Target, the redox-sensing transcriptional repressor Rex: MGVQNKVSLPVIKRLPKYYRYLTNLSADGKEKISSSELAHMMGTTASQVRQDFNCFGGFGQQGIGYKVDVLRAEIGKLLFGDGERLPTILIGAGHLGSAVSSFISRDTNGYRLIGVFDINPDLFGKEMSGVPILPLHTLSDFCAQHHPEVAVLCVPRQSAIDLAGDLVSYGIHGVWNFSHYDLSVEYPELTVENVHLGDSLMSLGYRLRNKE

Starting design, a 69-residue minibinder: GIEEDAAELKRISSKGDNLEDATKEDRRRVLRIFARSGATNLMDYAESQGDDALLFSIKGFIFRLEQNQ

Predicted structure:
Amino acid sequence: MGVQNKVSLPVIKRLPKYYRYLTNLSADGKEKISSSELAHMMGTTASQVRQDFNCFGGFGQQGIGYKVDVLRAEIGKLLFGDGERLPTILIGAGHLGSAVSSFISRDTNGYRLIGVFDINPDLFGKEMSGVPILPLHTLSDFCAQHHPEVAVLCVPRQSAIDLAGDLVSYGIHGVWNFSHYDLSVEYPELTVENVHLGDSLMSLGYRLRNKE
Amino acid sequence: GIEEDAAELKRISSKGDNLEDATKEDRRRVLRIFARSGATNLMDYAESQGDDALLFSIKGFIFRLEQNQ
């Protein structure tokens, strides 16, 4: 089908938002929702919702709406896949790493946390989200043995710079990056999602200071 | 001001071996600190001091707030 040749990044980035709204609607017992209703909740247009869904074959539209549980399940398949979860390591076992590891460990996210790494010996042997925290210097051997696909970087900028080339050489294909170093500039072979925490708060501040 | 708020965040972040030890009271204090000093200002302050532990504690609290709502 021609709709699957290339889906733009903005469409892909809206899928998690659809999934969140549908998850809440399902929990509230809502059985059906129209594209108009969903668009209103998301601050967009019904046309945009239908265009987004058509990129993936339309999700089996039914009359004037969608069955919430069915639509949620179909979008979930796109986001998390039908197959095995992606083997994932996390580097940086501090407060951020703990929060992020908890998020990754949920069954619905399409990832399987298999290793956590830090340099602080006070952490070694402790568990984070069901896996032991290992010394960072063991990372090469771990990757050779377990073949993780994804690395989550919860480390300062300089540490991310120091690690980036090693991650490529260890066979990492995807990076969820909480550092201020954009690995994708020097390592275009990596699929990188850069996270800038607090962006929504900055947007709010601009809007408050610039009200008419 | 911000130095006092940063010191309180460090104290909260040093409790226990992981985030499971944080109390409801401690979480409420963090929210008050963010409302008072600003999360972005606290991150900038932590960076200016070279305090990575504080910086990543602030990021951890922001992440939980953005994901749990």
């Amino acid at each position: 089908m021609g709709v699957q040749n290339k889906v733009s990044l903005p469409v892909i980035k809206r899928l998690p938002k659809y999934y969140r709204y549908l998850t809440n609607l399902s929990a509230d017992g809502k059985e059906k929702i129209s594209s108009s209703e969903l668009a209103h909740m998301m601050g967009t247009t019904a046309s945009q919702v239908r265009q987004d869904f058509n990129c993936f074959g339309g999700f089996g539209q039914q009359g004037i709406g969608y069955k919430v549980d069915v639509l949620r399940a179909e979008i979930g398949k796109l986001l998390f896949g039908d197959g095995e979860r992606l083997p994932t390591i996390l580097i940086g076992a501090g407060h951020l790493g703990s929060a992020v590891s908890s998020f990754i460990s949920r069954d619905t996210n399409g990832y399987r946390l298999i290793g956590v790494f830090d340099i602080n010996p006070d952490l070694f042997g402790k568990e984070m989200s069901g896996v032991p925290i290992l010394p960072l210097h063991t990372l090469s051997d771990f990757c050779a043995q377990h073949h993780p696909e994804v690395a989550v970087l919860c480390v300062p900028r300089q540490s991310a710079i120091d690690l980036a080339g090693d991650l490529v050489s260890y066979g990492i294909h995807g990076v969820w990056n909480f550092s201020h170093y954009d690995l994708s500039v020097e390592y275009p072979e990596l699929t990188v999602e850069n996270v800038h925490l607090g962006d929504s708060l900055m947007s709010l501040g601009y809007r408050l200071r610039n009200k008419e | 001001g911000i130095e006092e708020d940063a010191a309180e965040l460090k104290r909260i972040s040093s409790k226990g071996d992981n985030l499971e030890d944080a109390t409801k009271e401690d979480r409420r204090r963090v929210l008050r600190i963010f409302a008072r000093s600003g999360a972005t200002n606290l991150m900038d302050y932590a960076e200016s001091q070279g305090d990575d532990a504080l910086l990543f504690s602030i990021k951890g609290f922001i992440f939980r707030l953005e994901q749990n709502q």

The site on Rex combines a helical stretch carrying H95, L96, A99, V100 and F103 with the strand residue W176 and loops around P156, F178 and L197. Much of it is hydrophobic, with polar groups such as R157, H180 and S200 nearby. The starting design meets it mainly through helix 4. Below, positions up to 69 belong to the binder and higher numbers to the target.

All structures and outcomes here are computed, with each verdict resting on a predicted interface and none on an experiment. Each step is compared with the reference, the best design up to that point.

What happens with D17->Y, at a binder loop position that has no steady contact with Rex?

Result: The mutation is predicted to be neutral, and the starting design remains the reference. The tyrosine finds no lasting partner either, which probably explains why trading a charge for a ring matters so little.

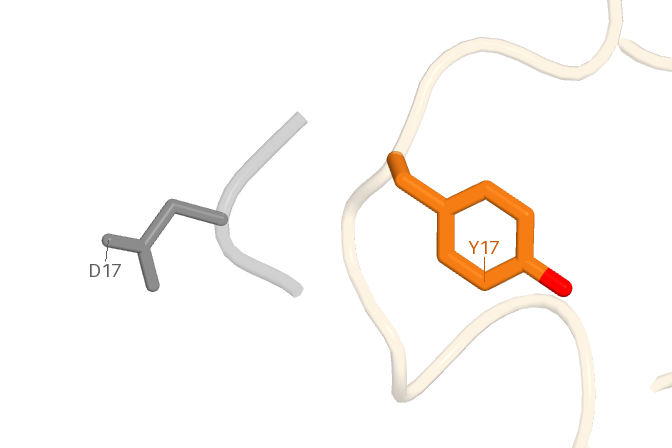
D17->Y with the old binder laid onto the new pose, the old side chain gray and the new one orange; target residues, blue in close-ups, are too distant to be drawn here. Throughout, dashed lines are the polar contacts of just the one model drawn; the description keeps to bonds found in a majority of the models.

F63 on helix 4 lies against the target's L96, A99, V100, F103, W176, F178 and L197. What does F63->S do?

Result: It is predicted to impair binding and is set aside. The variant cannot be placed on Rex with confidence. A small polar serine would likely leave this hydrophobic pocket unfilled.

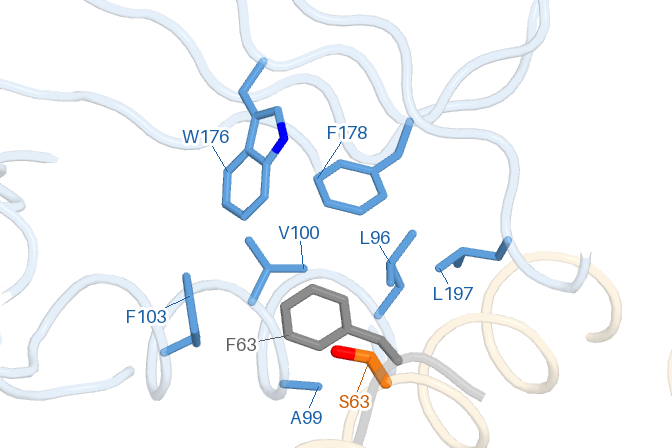
F63->S laid onto the earlier pose, with target L96, A99, V100, F103, W176, F178 and L197.

How does F56->M fare, where the helix 4 phenylalanine touches the target's L96, C154, V155 and P156 and shares a backbone hydrogen bond with L96?

Result: The calculation favors it, and M56 enters the reference. Methionine keeps the backbone bond and the contacts with V155 and P156, but gives up packing against L96 and C154. Binder K59 also gains contact with target H180, so the flexible side chain may let the helix settle better than the rigid ring does.

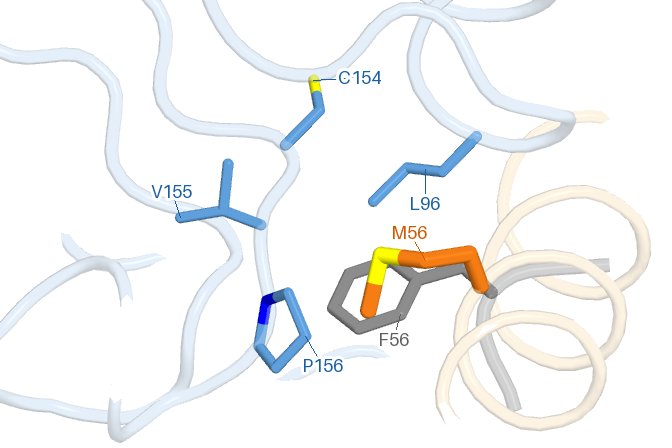
F56->M with target L96, C154, V155 and P156.

D52, also on helix 4, rests against target P156. What follows from D52->S?

Result: This step is predicted to be deleterious, so D52 stays. Serine only grazes P156, and although M56 regains its packing against L96, K59 loses H180. The shorter side chain may support this end of the helix less well.

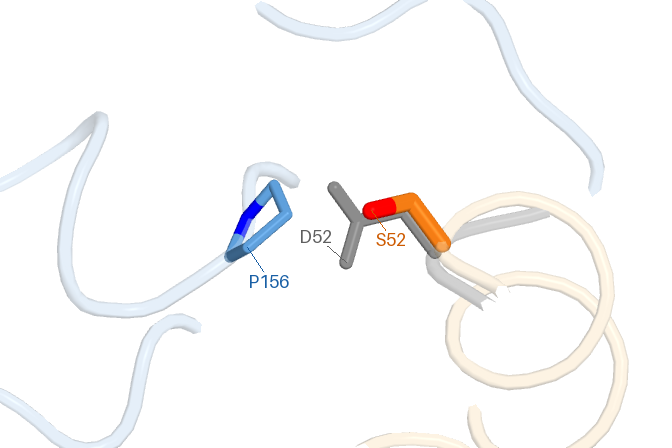
D52->S beside target P156.

And D52->T, which replaces the same aspartate beside P156 with a branched side chain?

Result: It too is disfavored by the calculation. Threonine maintains the P156 contact, yet the K59 contact with H180 disappears, as does a salt bridge from binder E20 to target R106. Touching the proline is apparently not enough, and both variants suggest a role for aspartate's charge or shape.

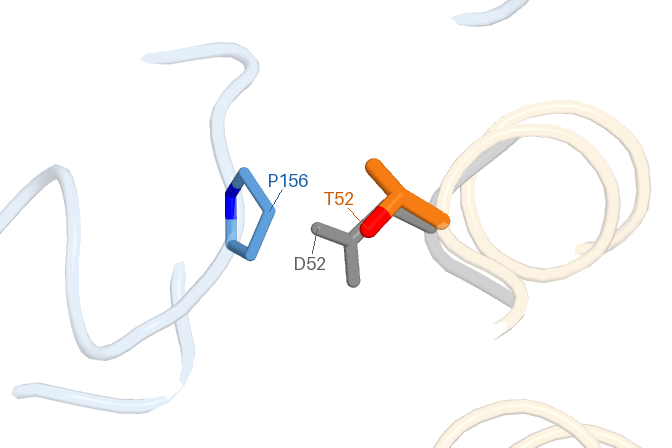
D52->T beside target P156.

G60 on helix 4 lightly brushes the target's H95, L96 and A99. What is the effect of G60->L?

Result: The mutation is predicted to impair binding severely, and glycine is kept. No reliable arrangement of the complex emerges. Glycine probably allows the binder and target helices to approach closely, leaving no room for a leucine.

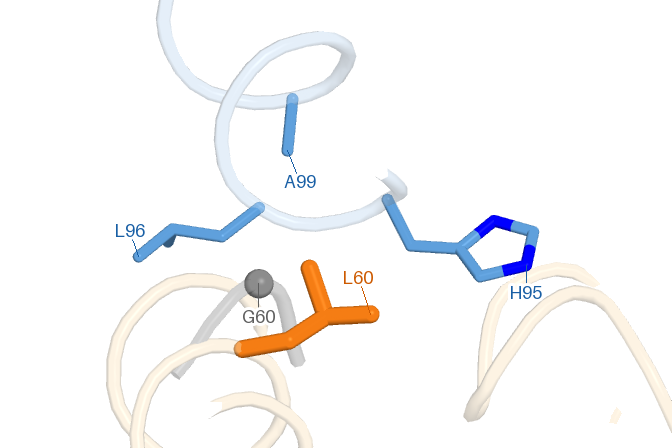
G60->L with target H95, L96 and A99.

What about S13->F, on helix 1, where the serine makes only glancing contact with target H95?

Result: It is predicted to improve binding and is carried forward. F13 itself still hardly reaches H95, but elsewhere binder E47 forms a salt bridge with R157, M56 packs against L96, and S57 hydrogen-bonds to H95. The benefit looks indirect, perhaps arising from a shift in how the binder's helices sit together.

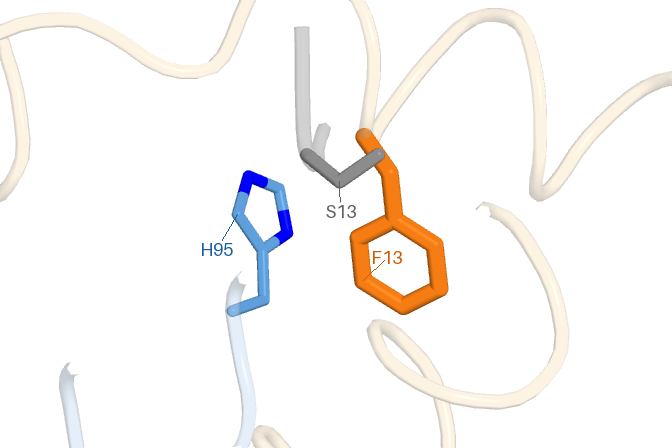
S13->F near target H95.

E66 on helix 4 hydrogen-bonds to target S200 and to the backbone of G198. How does E66->V compare?

Result: The calculation disfavors it, leaving the reference unchanged. Valine just skims S200, and K59 loses its contact with H180. The likely cost is the hydrogen bonding, which a hydrocarbon side chain cannot supply.

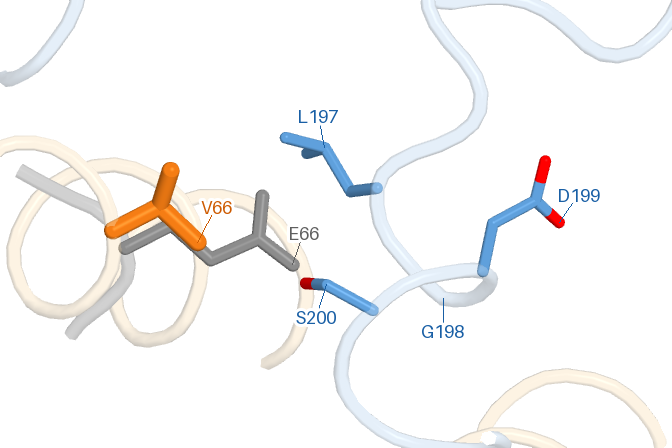
E66->V with target L197, G198, D199 and S200.

On helix 3, T40 sits at the edge of contact with target M202. What does T40->E bring?

Result: Predicted binding is about the same, and T40 is retained. The glutamate lies against target H196 and hydrogen-bonds to it. That gain may be offset by the cost of drawing a charged group partly out of water.

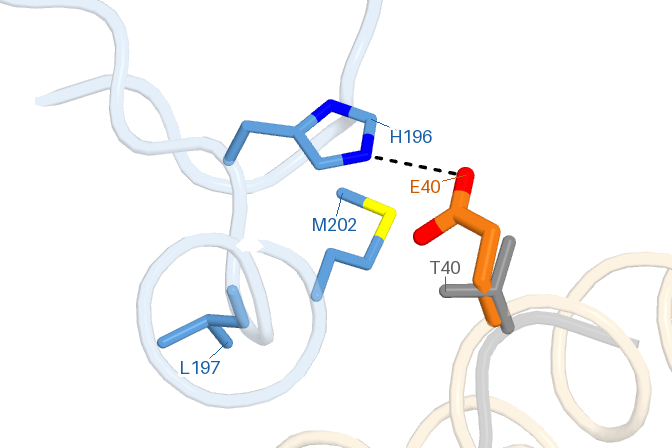
T40->E with target H196, L197 and M202.

K59 on helix 4 runs along the target's L96, H180 and L197 and hydrogen-bonds to the backbone of F178. What happens with K59->Y?

Result: This step is predicted to be strongly deleterious and is dropped. Tyrosine keeps those packing partners and hydrogen-bonds to H180, while binder I62 gains contact with G198. However, the F178 bond is gone, along with the E47 salt bridge and both the backbone bond and the packing between M56 and L96. The ring seems to unseat the helix, whereas lysine offers a slim nonpolar stem with a tip suited to a backbone carbonyl.

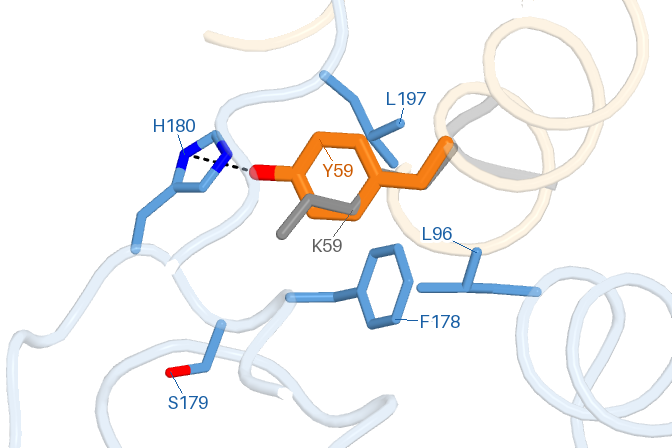
K59->Y with target L96, F178, S179, H180 and L197.

What comes of E47->R, at the helix 3 glutamate that forms a salt bridge with target R157?

Result: It is heavily disfavored by the calculation, so E47 remains. The prediction yields no trustworthy binding mode. Reversing the charge would put two arginines near each other, plausibly turning attraction into repulsion.

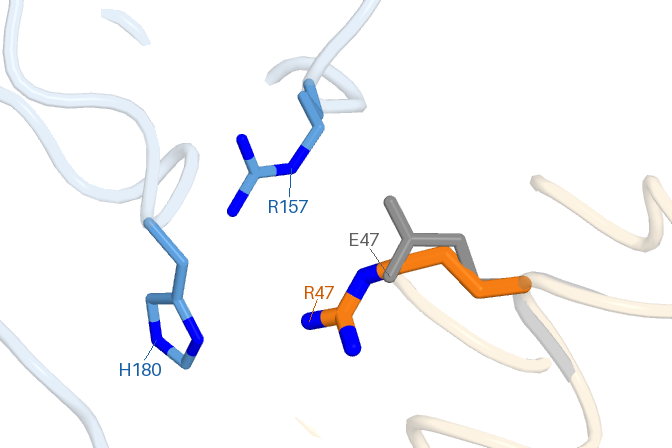
E47->R laid onto the earlier pose, with target R157 and H180.

Returning to E66 and its hydrogen bonds with target G198 and S200, how does E66->F perform?

Result: The mutation is predicted to impair binding and is not kept. The ring leans on L197 and S200, and binder R64 gains a hydrogen bond to S98. Lost are the glutamate's bonds, the E47 salt bridge and the K59 contact with H180. Taken with valine, this suggests that nonpolar packing here does not replace polar anchoring.

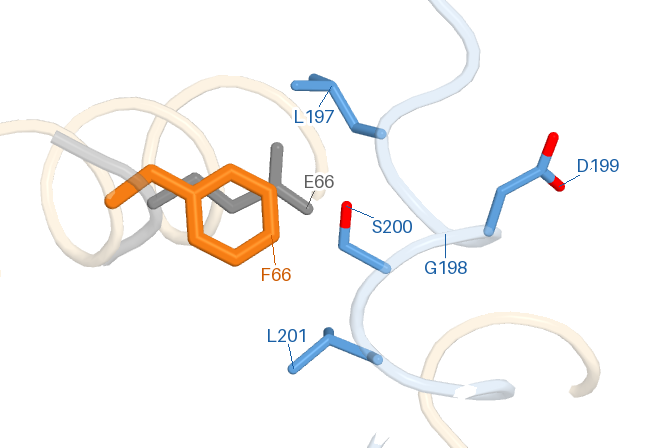
E66->F with target L197, G198, D199, S200 and L201.

R64 on helix 4 lies against target A99. What does R64->P do?

Result: Proline is predicted to be highly deleterious, and the reference stands. The binder's position becomes uncertain. Proline lacks the backbone NH that a helix needs for its hydrogen bonds, so it probably distorts helix 4 right beside F63.

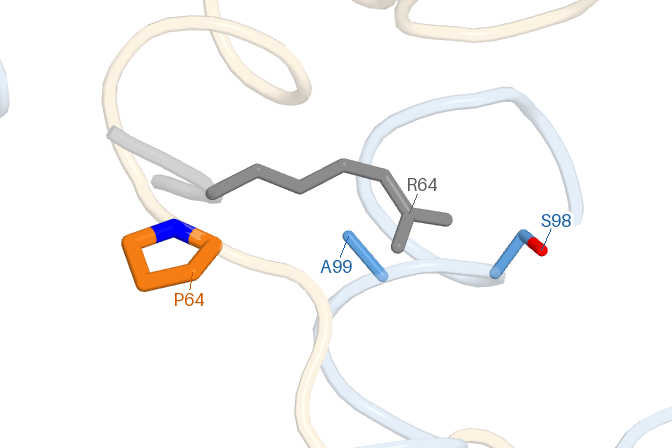
R64->P laid onto the earlier pose, with target S98 and A99.

What if the same arginine beside A99 undergoes R64->K?

Result: The calculation is indifferent, and R64 stays. Lysine touches A99 as arginine does, suggesting that another long, positive, helix-compatible side chain serves equally well.

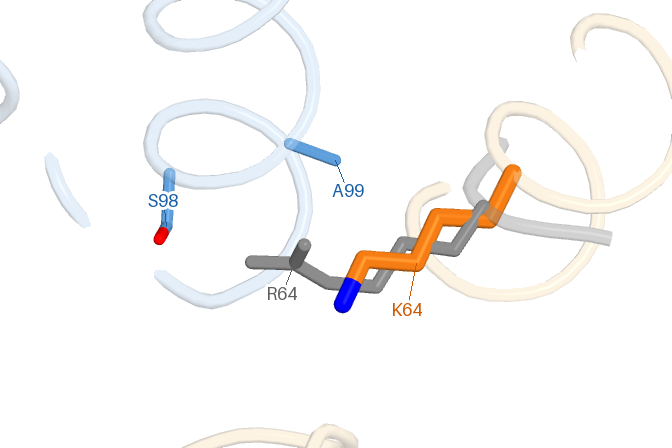
R64->K with target S98 and A99.

M43 on helix 3 is in contact with target H180. How does M43->R turn out?

Result: It is predicted to impair binding greatly, so methionine is retained. No dependable pose is found. One possibility is that a bulky positive group fits poorly near H180, where binder K59 already brings a positive charge.

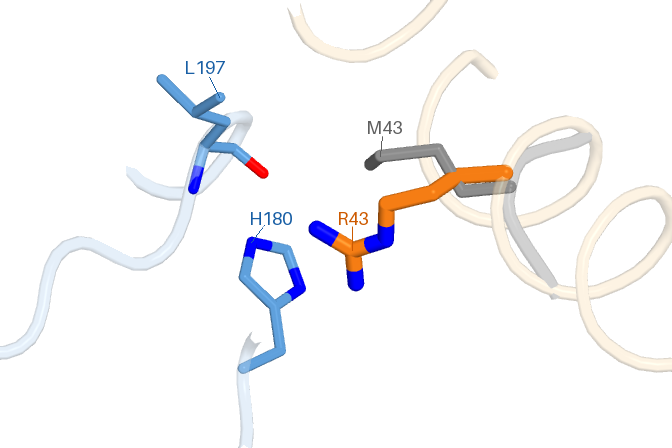
M43->R laid onto the earlier pose, with target H180 and L197.

What is the effect of G16->Y, at a binder loop glycine with no persistent target contact?

Result: This mutation is predicted to be beneficial and joins the reference. Y16 makes a hydrogen bond to target H95 through its backbone. Since glycine has the same backbone groups, the tyrosine may act by steering the loop into a shape that presents them.

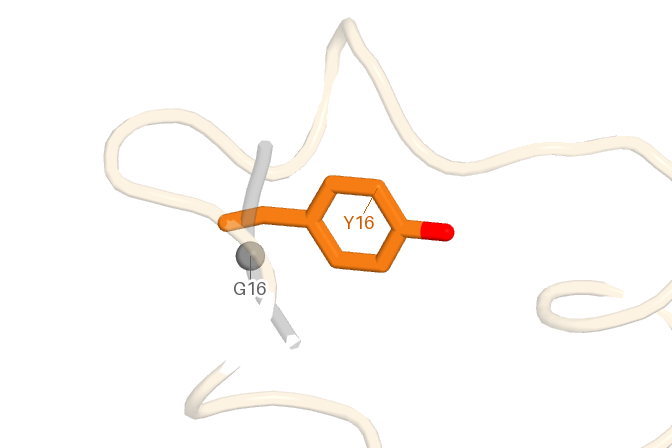
G16->Y, with no target residue close enough to be drawn.

Next door in the loop, D17 now grazes target H95. What does D17->S change?

Result: The step is predicted to be neutral and is not carried forward. Serine has the same faint contact with H95. As with the earlier tyrosine, the side chain at this position appears to matter little.

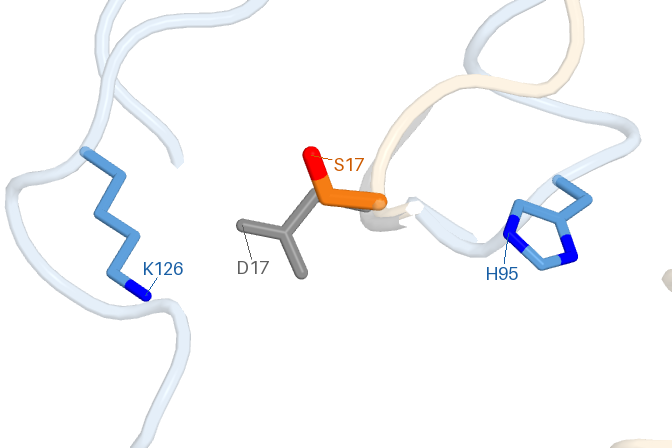
D17->S with target H95 and K126.

Q67, near the end of helix 4, rests on target F103. How does Q67->F fare?

Result: The calculation shows no clear preference, so Q67 is kept. The ring reaches both F103 and W176, while binder F63 gains contact with L96 and Q69 with F103. The contacts do not explain why this added packing brings no predicted advantage.

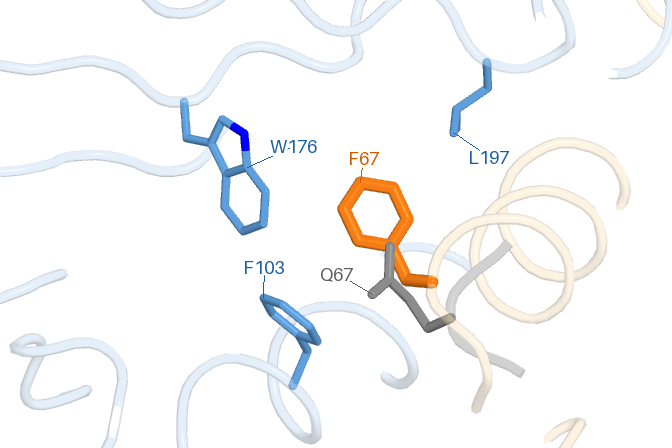
Q67->F with target F103, W176 and L197.

The best design overall is S13->F + G16->Y + F56->M, which is predicted to bind far better than the start and has a confidently modelled interface.

Its sequence: GIEEDAAELKRIFSKYDNLEDATKEDRRRVLRIFARSGATNLMDYAESQGDDALLMSIKGFIFRLEQNQ

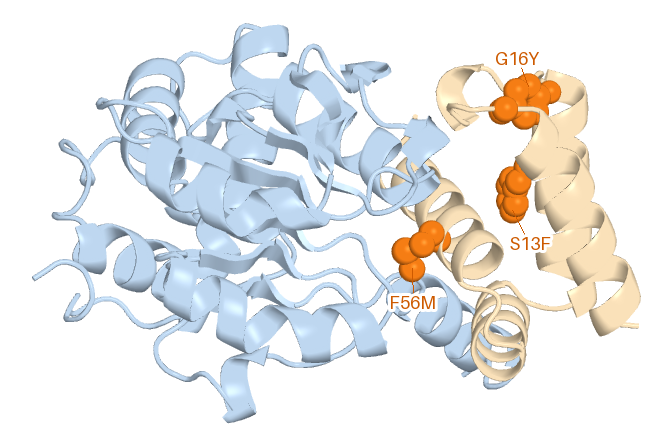
The whole final complex, with Rex pale blue, the binder pale orange, and the changed side chains F13, Y16 and M56 as orange spheres.

What, then, does Rex want from a binder? The predictions favor a helix laid closely along its hydrophobic surface. At the center is a large aromatic, F63, in the pocket formed by target A99, V100, F103, W176, F178 and L197, with I62 alongside on L197. Glycine is preferred to leucine at position 60, and flexible methionine to phenylalanine at 56, beside target V155 and P156.

Around that core, the predictions favor specific polar partners: K59 reaching the F178 backbone, E66 bonding to G198 and S200, and acidic E47 opposite R157. Aspartate is the best residue tried at 52, and methionine is preferred to arginine at 43. Aromatics at 13 and 16 are favored too, apparently through indirect effects that include new hydrogen bonds to target H95.

The changes to avoid, by the same calculations, are bulk at 60, a tyrosine ring at 59, arginine at 43 or 47, proline at 64, a small polar residue at 63, and hydrophobic residues at 66. Positions 17, 40 and 67 tolerate the substitutions tried, as 64 tolerates lysine, but extra contacts at 40 and 67 do not by themselves improve predicted binding.